# Shaping a minibinder against a SEL1-like repeat protein

The target is a SEL1-like repeat protein from Francisella tularensis, possibly a single domain of it.

Target sequence: MALSAEIDNTEAMFFLGKSYLASNQPYYVETNQKKAFYWLNKAAQNGNIEAMKLICDNNLYSKYKD

The site is largely helical. It combines nonpolar side chains (target A44, I49, M52, I55 and C56) with polar ones (target Q45, N46, N59 and S62) and the ring of target Y61. The binder has 86 residues and meets this surface with its second and third helices.

Starting design: MSEEEKELEKKIEKIFRRIKKIFGKLVKKGLLTTKVAKYYRTASLAYAYLMSSDEKHLELQEFVKAMFKNILDKLKKIYKEHKASQ

Computed backbone of the complex, before any changes:
């Protein structure tokens, strides 16, 4: 089912974005936050509200919307 | 809530009403595709979250506004392309 497969991809996007946020490597902090925003934003645009919460709680939209 | 937040909330509500309207037009035309359904579901879930959230702030409002503008533009394009093909 196309909608069901799309939901599975959305959860993968969420977990990937969340994984980049969990990185505590100071050398890569900005790059990891940009990658986190990219994937969390894709998940949020597909209806994942937890991704939207993470974007806003971490101020990723204001930092990386451009 | 600040005056800026109040104004932004009004704008978001207005855009959501426009999304509902174009969605209804698409349904009446038999254009309730998976993509159209997903856009409307996404907007509906985001709107419900925004309106129920005690943590409303400009970051969330700006994100939702941008999302809704994009969704509205996509739905209007689908409708316009259908009209052009008739």
């Amino acid at each position: 089912m196309a909608l069901s497969a799309e939901i599975d991809n959305t959860e993968a996007m969420f977990f990937l974005g969340k994984s980049y946020l969990a990185s505590n490597q100071p050398y890569y902090v900005e790059t990891n936050q940009k990658k986190a925003f990219y994937w969390l934003n894709k998940a949020a645009q597909n209806g994942n509200i937890e991704a939207m919460k993470l974007i806003c709680d971490n101020n990723l939209y204001s930092k990386y919307k451009d | 809530m600040s005056e800026e937040e109040k104004e932004l909330e009004k704008k978001i509500e207005k855009i959501f009403r426009r999304i509902k309207k174009i969605f209804g037009k698409l349904v009446k035309k038999g254009l309730l595709t998976t993509k159209v359904a997903k856009y409307y579901r996404t907007a509906s879930l985001a709107y419900a979250y925004l309106m129920s959230s005690d943590e409303k702030h400009l970051e969330l409002q700006e994100f939702v506004k941008a999302m809704f503008k994009n969704i509205l533009d996509k739905l209007k394009k689908i409708y316009k392309e259908h009209k052009a093909s008739q």

Every structure and outcome here is computed, and none is a laboratory measurement. Each step applies a set of swaps to the working design, the best found so far, and is compared with it. Residues belong to the binder unless marked as the target's.

## The third helix and the face around target M52

Step 1 is K35R+A66F. K35 has no steady contact, and A66 only grazes target Y61. Following these swaps, the complex shows improved predicted binding, and both enter the working design. R35 remains free, while F66 packs against target Y61; F63 also gains target N41, and M67 gains target M52. A ring covering the tyrosine is a plausible cause, though neither swap is tested alone.

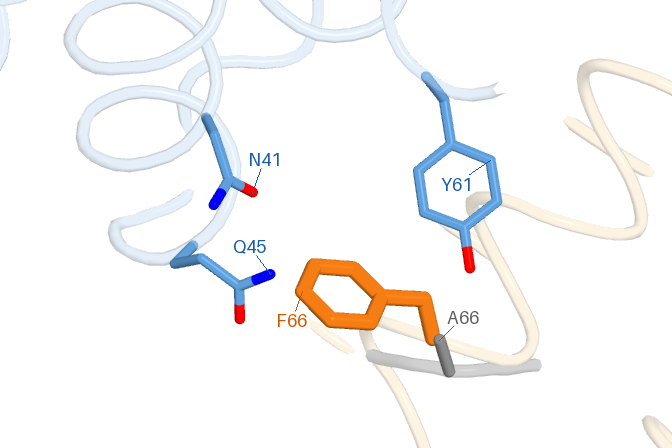
A66F near target N41, Q45 and Y61, with the old side chain gray, the new one orange and target residues blue. Throughout, dashed lines are the polar contacts of just the one model drawn; the text counts only contacts that most of the models share.

Step 2 is E59K+F63L+M67I. E59 hydrogen-bonds to the backbone of target Y61 and S62 and to the S62 side chain. F63 lies against target N41, A44, M52, I55, C56 and Y61, and M67 against target A44, Q45 and M52. Set against the working design, the variant is predicted to be worse and is dropped. K59 bonds only to target N59, L63 loses target N41, A44 and Y61, and I67 loses target Q45. Lysine cannot accept hydrogen bonds as glutamate does, and leucine covers less surface, so either may contribute.

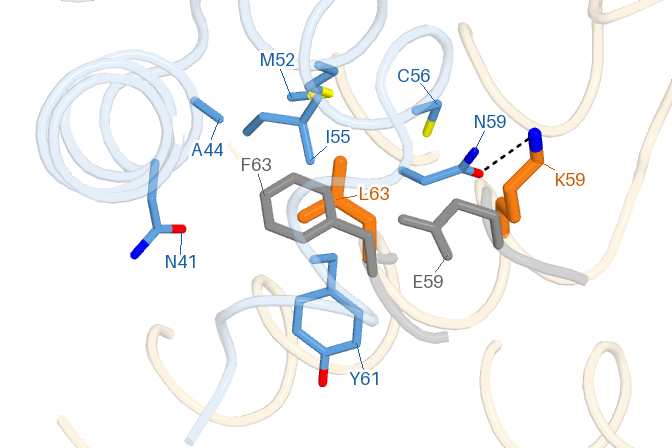
F63L and E59K beside target A44, M52, I55, C56, N59 and Y61.

Step 3, E59I+M67L, changes the same hydrogen-bonding glutamate and the methionine over target A44, Q45 and M52. The complex is predicted to bind far less tightly than the working design. I59 touches only target C56 and L67 only target Q45. A hydrocarbon at 59 leaves the target's backbone without its polar partner, probably part of the cost.

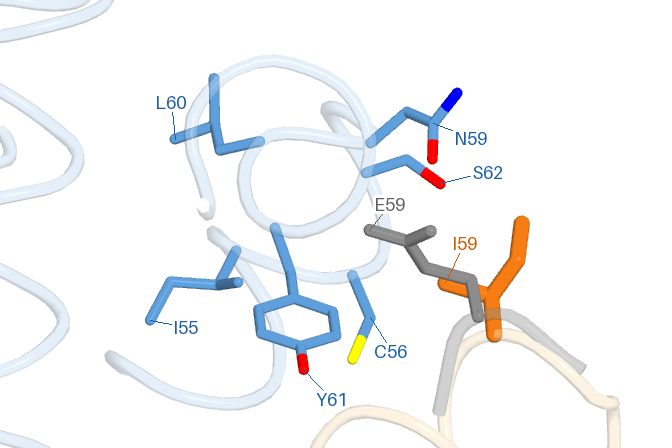
E59I beside target C56, N59, Y61 and S62.

Step 4, Y49I+F63N, replaces both F63 on its broad patch and Y49, which rests on target I49, M52 and K53. It is likely a large setback. No reliable bound arrangement emerges, perhaps because both rings covering target M52 disappear together.

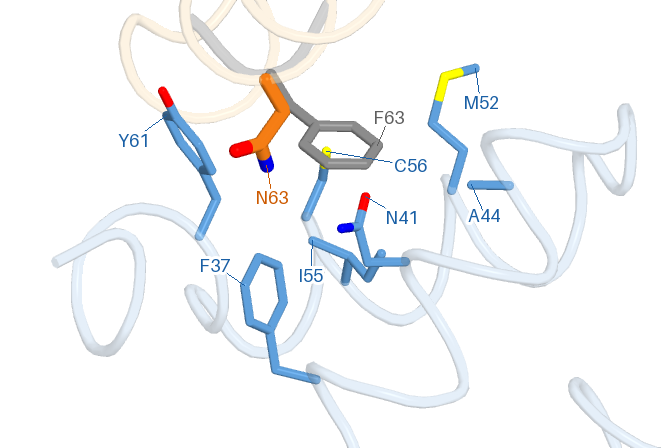
F63N laid onto the earlier design's pose, among target A44, M52, I55, C56 and Y61.

Step 5, Y49D+F63Y, alters the same rings flanking target M52. Following it, predicted binding is impaired. D49 forms a salt bridge with target K53 but loses target I49, while Y63 keeps most of the old packing and hydrogen-bonds to target N41. The new polar contacts apparently fail to repay the lost cover at 49, the cost of burying a hydroxyl at 63, or both.

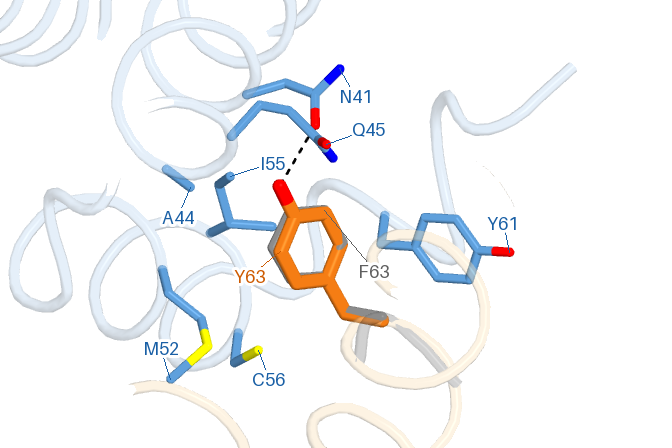
F63Y among target N41, A44, M52, I55 and Y61.

## The edge around target Q45 and G47

Step 6 is L45K+I71Q. L45 rests on target I49, and I71 has no lasting partner. The variant is predicted to be better and becomes the working design. K45 still lies along target I49 and adds a hydrogen bond to the backbone of target G47, while Q71 bonds to the backbone and side chain of target Q45. Long side chains with polar tips seem to suit this edge, even though K38 loses its salt bridge to target E6.

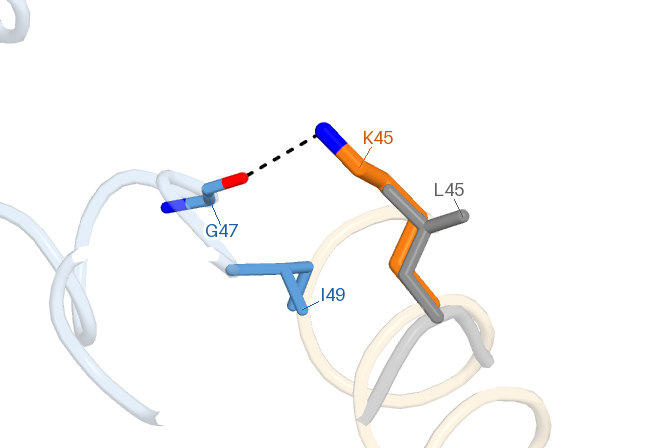
L45K beside target G47 and I49.

Step 7 is M67V+K77R. M67 spans target A44, Q45 and M52, whereas K77 makes no steady contact. The complex is predicted to bind about as tightly as the working design, which stays in place. V67 keeps only target M52, R77 stays free, and N70 gains a hydrogen bond to target Q45. The reach of methionine appears dispensable.

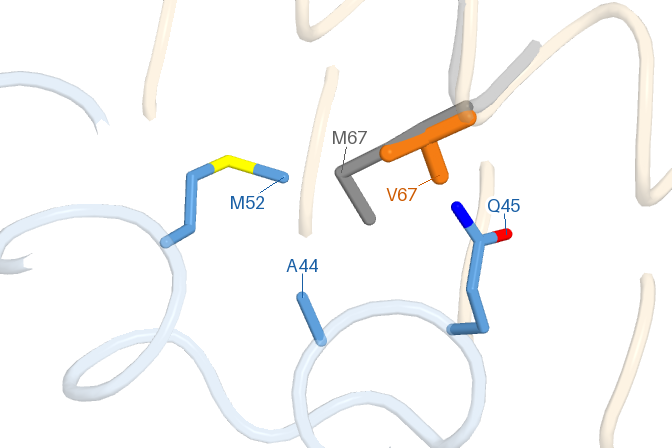
M67V beside target A44, Q45 and M52.

## The polar patch at target S62 and the second helix

Step 8, Y49L+E59S+M67V, changes the ring on target I49 and M52, the glutamate bonded to target Y61 and S62, and the methionine by target A44, Q45 and M52. It is likely a setback. L49 touches target M52 and K53, S59 merely brushes target N59 and S62, and V67 brushes target Q45. Serine seems too short to make the glutamate's hydrogen bonds, although the other swaps may share the cost.

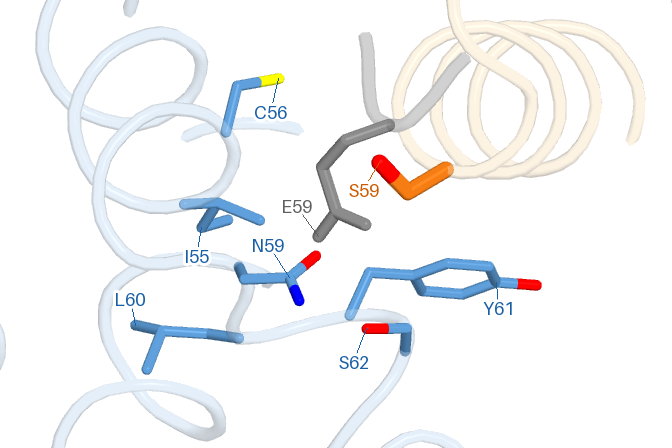
E59S beside target C56, N59, Y61 and S62.

Step 9, E59S+K74R, pairs the swap of that same glutamate with one at a lysine lacking steady contacts. Following it, predicted binding is severely impaired, and the binder finds no dependable placement. Since K74 has no interface contact to lose, E59S is the likelier cause.

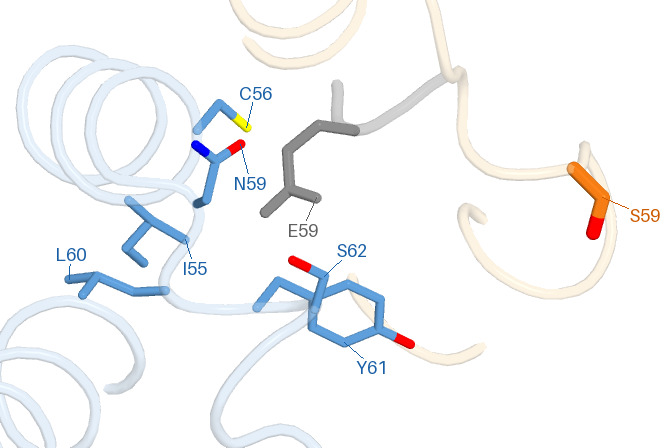
E59S laid onto the earlier design's pose, near target N59, Y61 and S62.

Step 10, Y49L+E59S, removes the ring from target I49 and M52 and the carboxylate from target Y61 and S62. Against the working design, the prediction is far worse, with the bound position unresolved. The variant differs from step 8 only in retaining M67, so valine there appears to soften the loss, for reasons the contacts do not reveal.

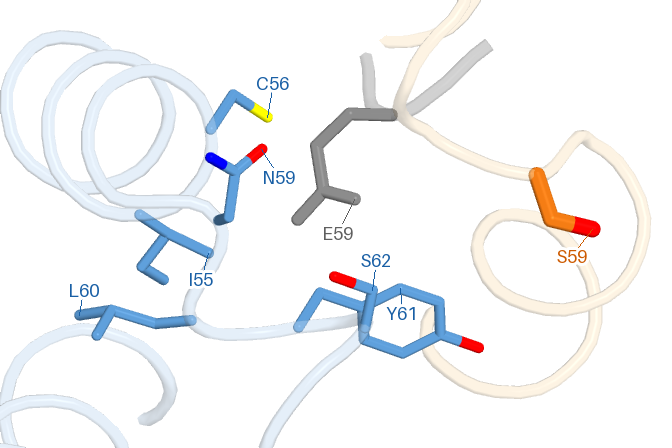
E59S placed on the earlier design's pose, alongside target C56, Y61 and S62.

Step 11 is T42L+K45I. T42 sits against target Q45 and G47, and K45 touches target I49 and bonds to the backbone of target G47. The complex is predicted to bind far less tightly, and no trustworthy arrangement is found. Leucine may crowd the target's loop, and isoleucine cannot hydrogen-bond to it through its side chain.

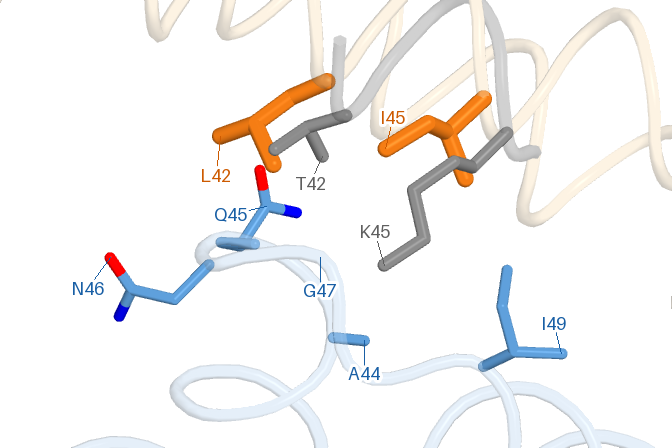
T42L and K45I beside target Q45, N46, G47 and I49.

## Around target C56 and across the site

Step 12 is L60F+N70Q. L60 contacts target M52 and C56, and N70 contacts target Q45. This is likely a large setback. Both larger residues keep the same partners, but E59 loses its packing on target C56. Crowding by F60 is conceivable, although the contacts explain little of so large a decline.

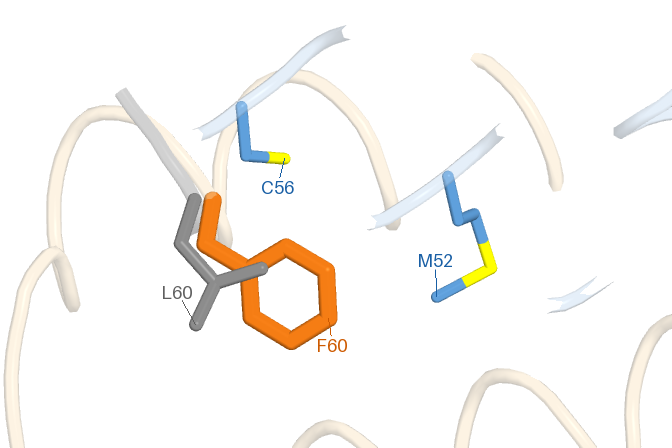
L60F beside target M52 and C56.

Step 13 is R18K+E59S+M67V. R18 has no stable partner, E59 bonds to target Y61 and S62, and M67 covers target A44, Q45 and M52. Following these swaps, predicted binding is impaired. K18 is free, V67 retains target M52, and S59 only skims target N59. Because M67V was tolerated in step 7, the missing hydrogen bonds at 59 are the natural suspect.

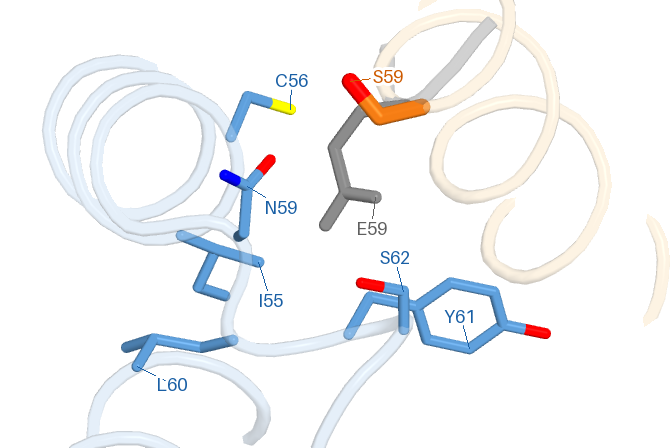
E59S near target C56, N59, Y61 and S62.

Step 14 is E5R+L60A+M67V. E5 has no steady contact, L60 touches target M52 and C56, and M67 touches target A44, Q45 and M52. The prediction is better, and all three swaps pass into the working design. R5 is free, A60 just reaches target C56, and V67 just reaches target Q45. Meanwhile Y49 extends onto target K53 and C56, and K45 trades its hydrogen bond to target G47 for packing. Smaller side chains may let the helices settle against the target, consistent with the decline seen with F60, but no swap is isolated.

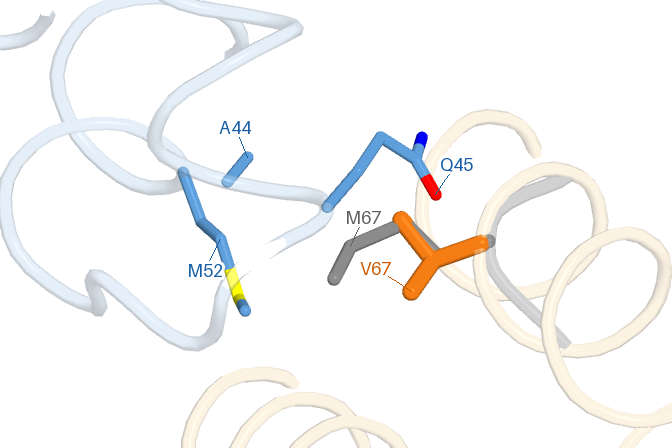
M67V near target A44, Q45 and M52.

Step 15 is K38H+E59S. K38 lies against and hydrogen-bonds to target N46, and E59 now packs on target C56 and N59 and bonds to target S62. The complex is predicted to bind less tightly than the working design. H38 keeps the bond and adds target L3 and I7, and R35 forms a salt bridge with target E6, but S59 hardly meets the target. These peripheral gains seem not to replace the glutamate.

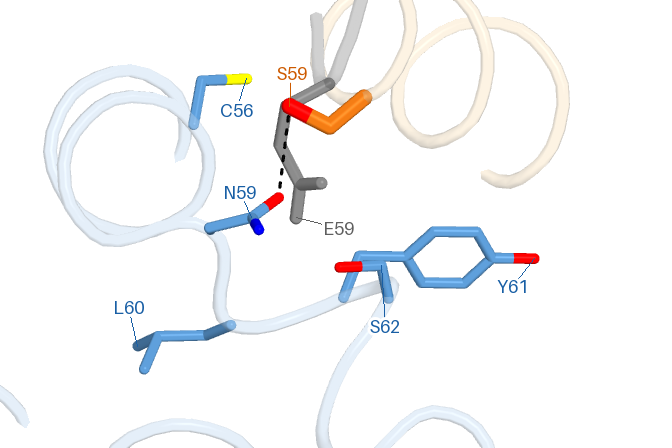
E59S beside target C56, N59 and S62.

Step 16, G24K+K28R+T34P, involves residues with no steady target contact in the working design. It is likely a wash and is not kept. The new side chains make no lasting contact either, which probably explains the indifference.

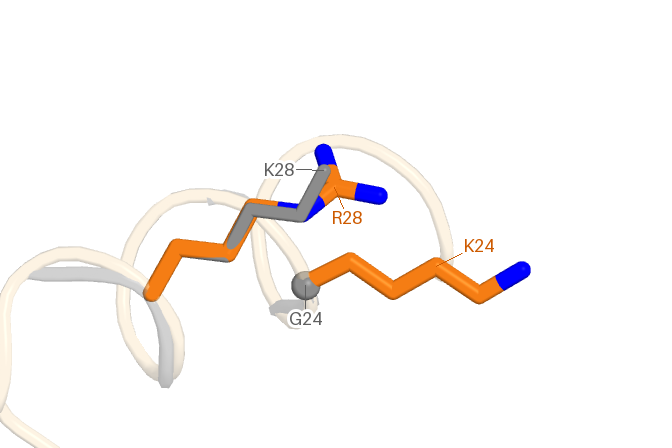
G24K and K28R, with no target residue close enough to be drawn.

Step 17 is T42N+F63T. T42 meets target Q45 and G47, and F63 covers target A44, M52, I55, C56 and Y61. Following these swaps, predicted binding is severely impaired, with no credible bound structure. Threonine presumably cannot fill the ring's place, though N42 may also contribute.

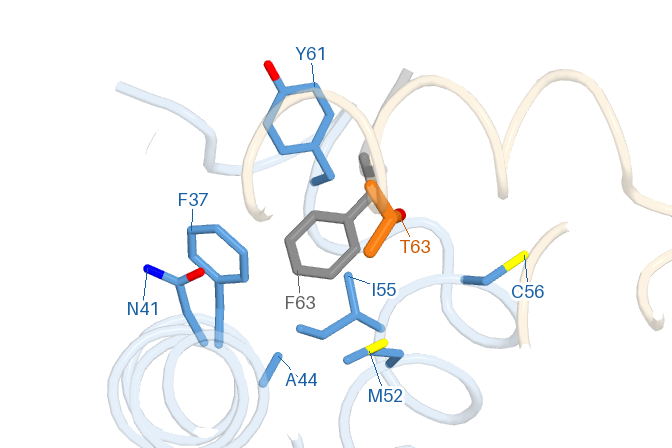
F63T among target A44, M52, I55, C56 and Y61.

Step 18 is K56I+E59N. K56, in a binder loop, lies on target C56 and D57 and hydrogen-bonds to target N59, while E59 holds target S62. Against the working design, the prediction is far worse. I56 loses steady contact, and N59 of the binder reaches only target N59. Losing polar links from both positions probably loosens this end of the interface.

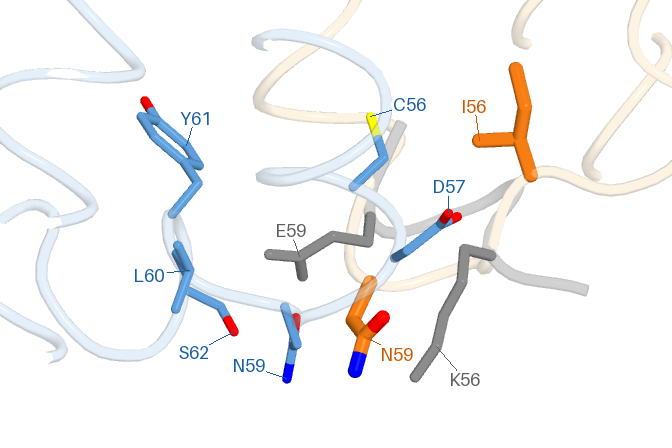
E59N and K56I beside target C56, D57, N59 and S62.

Step 19 is Y49E+E59D. Y49 covers target I49, M52, K53 and C56, and E59 bonds to the backbone and side chain of target S62. The complex is predicted to bind far less tightly. D59 preserves those bonds but leaves target C56, while E49 keeps only target K53 and approaches the like charge of target D57. Lost packing and repulsion at 49 are the likelier explanation, though aspartate is not thereby shown to be harmless.

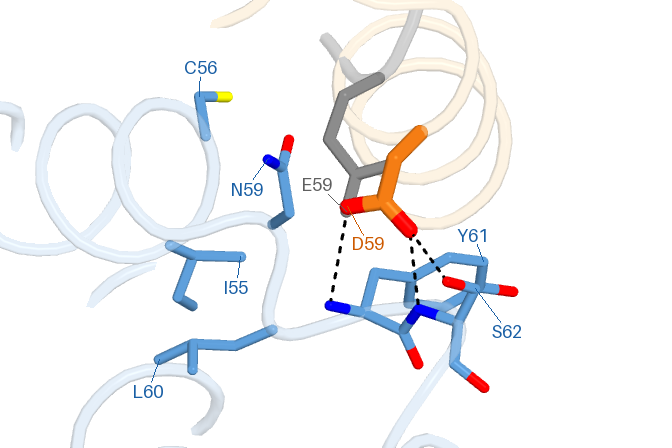
E59D beside target C56, N59, Y61 and S62.

## The assembled interface

The best design is that of step 14, carrying E5R+K35R+L45K+L60A+A66F+M67V+I71Q. It is predicted to bind far better than the start, and its interface is modelled with confidence.

Final design: MSEERKELEKKIEKIFRRIKKIFGKLVKKGLLTTRVAKYYRTASKAYAYLMSSDEKHLEAQEFVKFVFKNQLDKLKKIYKEHKASQ

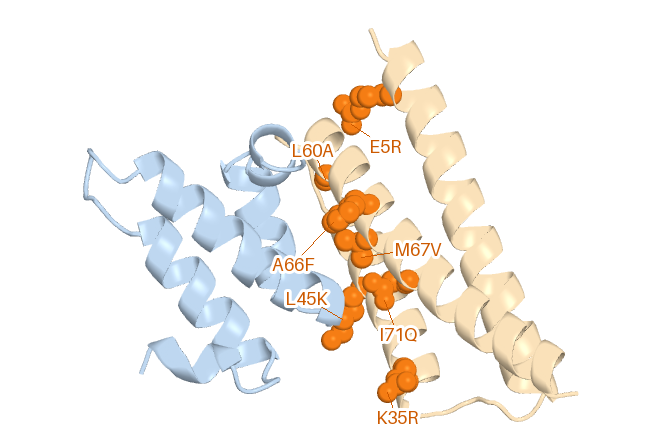
The final complex, with the target pale blue, the binder pale orange and side chains that differ from the start as orange spheres.

Because every step combines swaps, preferences at single positions remain inferences. The predictions favor an aromatic center, with Y49 and F63 covering the patch around target M52 and C56, and F66 against target Y61. They also favor glutamate at 59, which both packs on target C56 and hydrogen-bonds to target S62. Every variant replacing Y49, E59 or F63 has weaker predicted binding.

Around this center, the predictions favor long, polar-tipped side chains: K38 at target N46, K45 along target G47 and I49, K56 at target D57 and N59, and Q71 beside N70 at target Q45. Compact residues suit binder positions 42, 60 and 67, where the best design has threonine, alanine and valine. They disfavor acids at 49, small or polar residues at 63, added bulk at 60, and purely nonpolar side chains at 45, 56 or 59.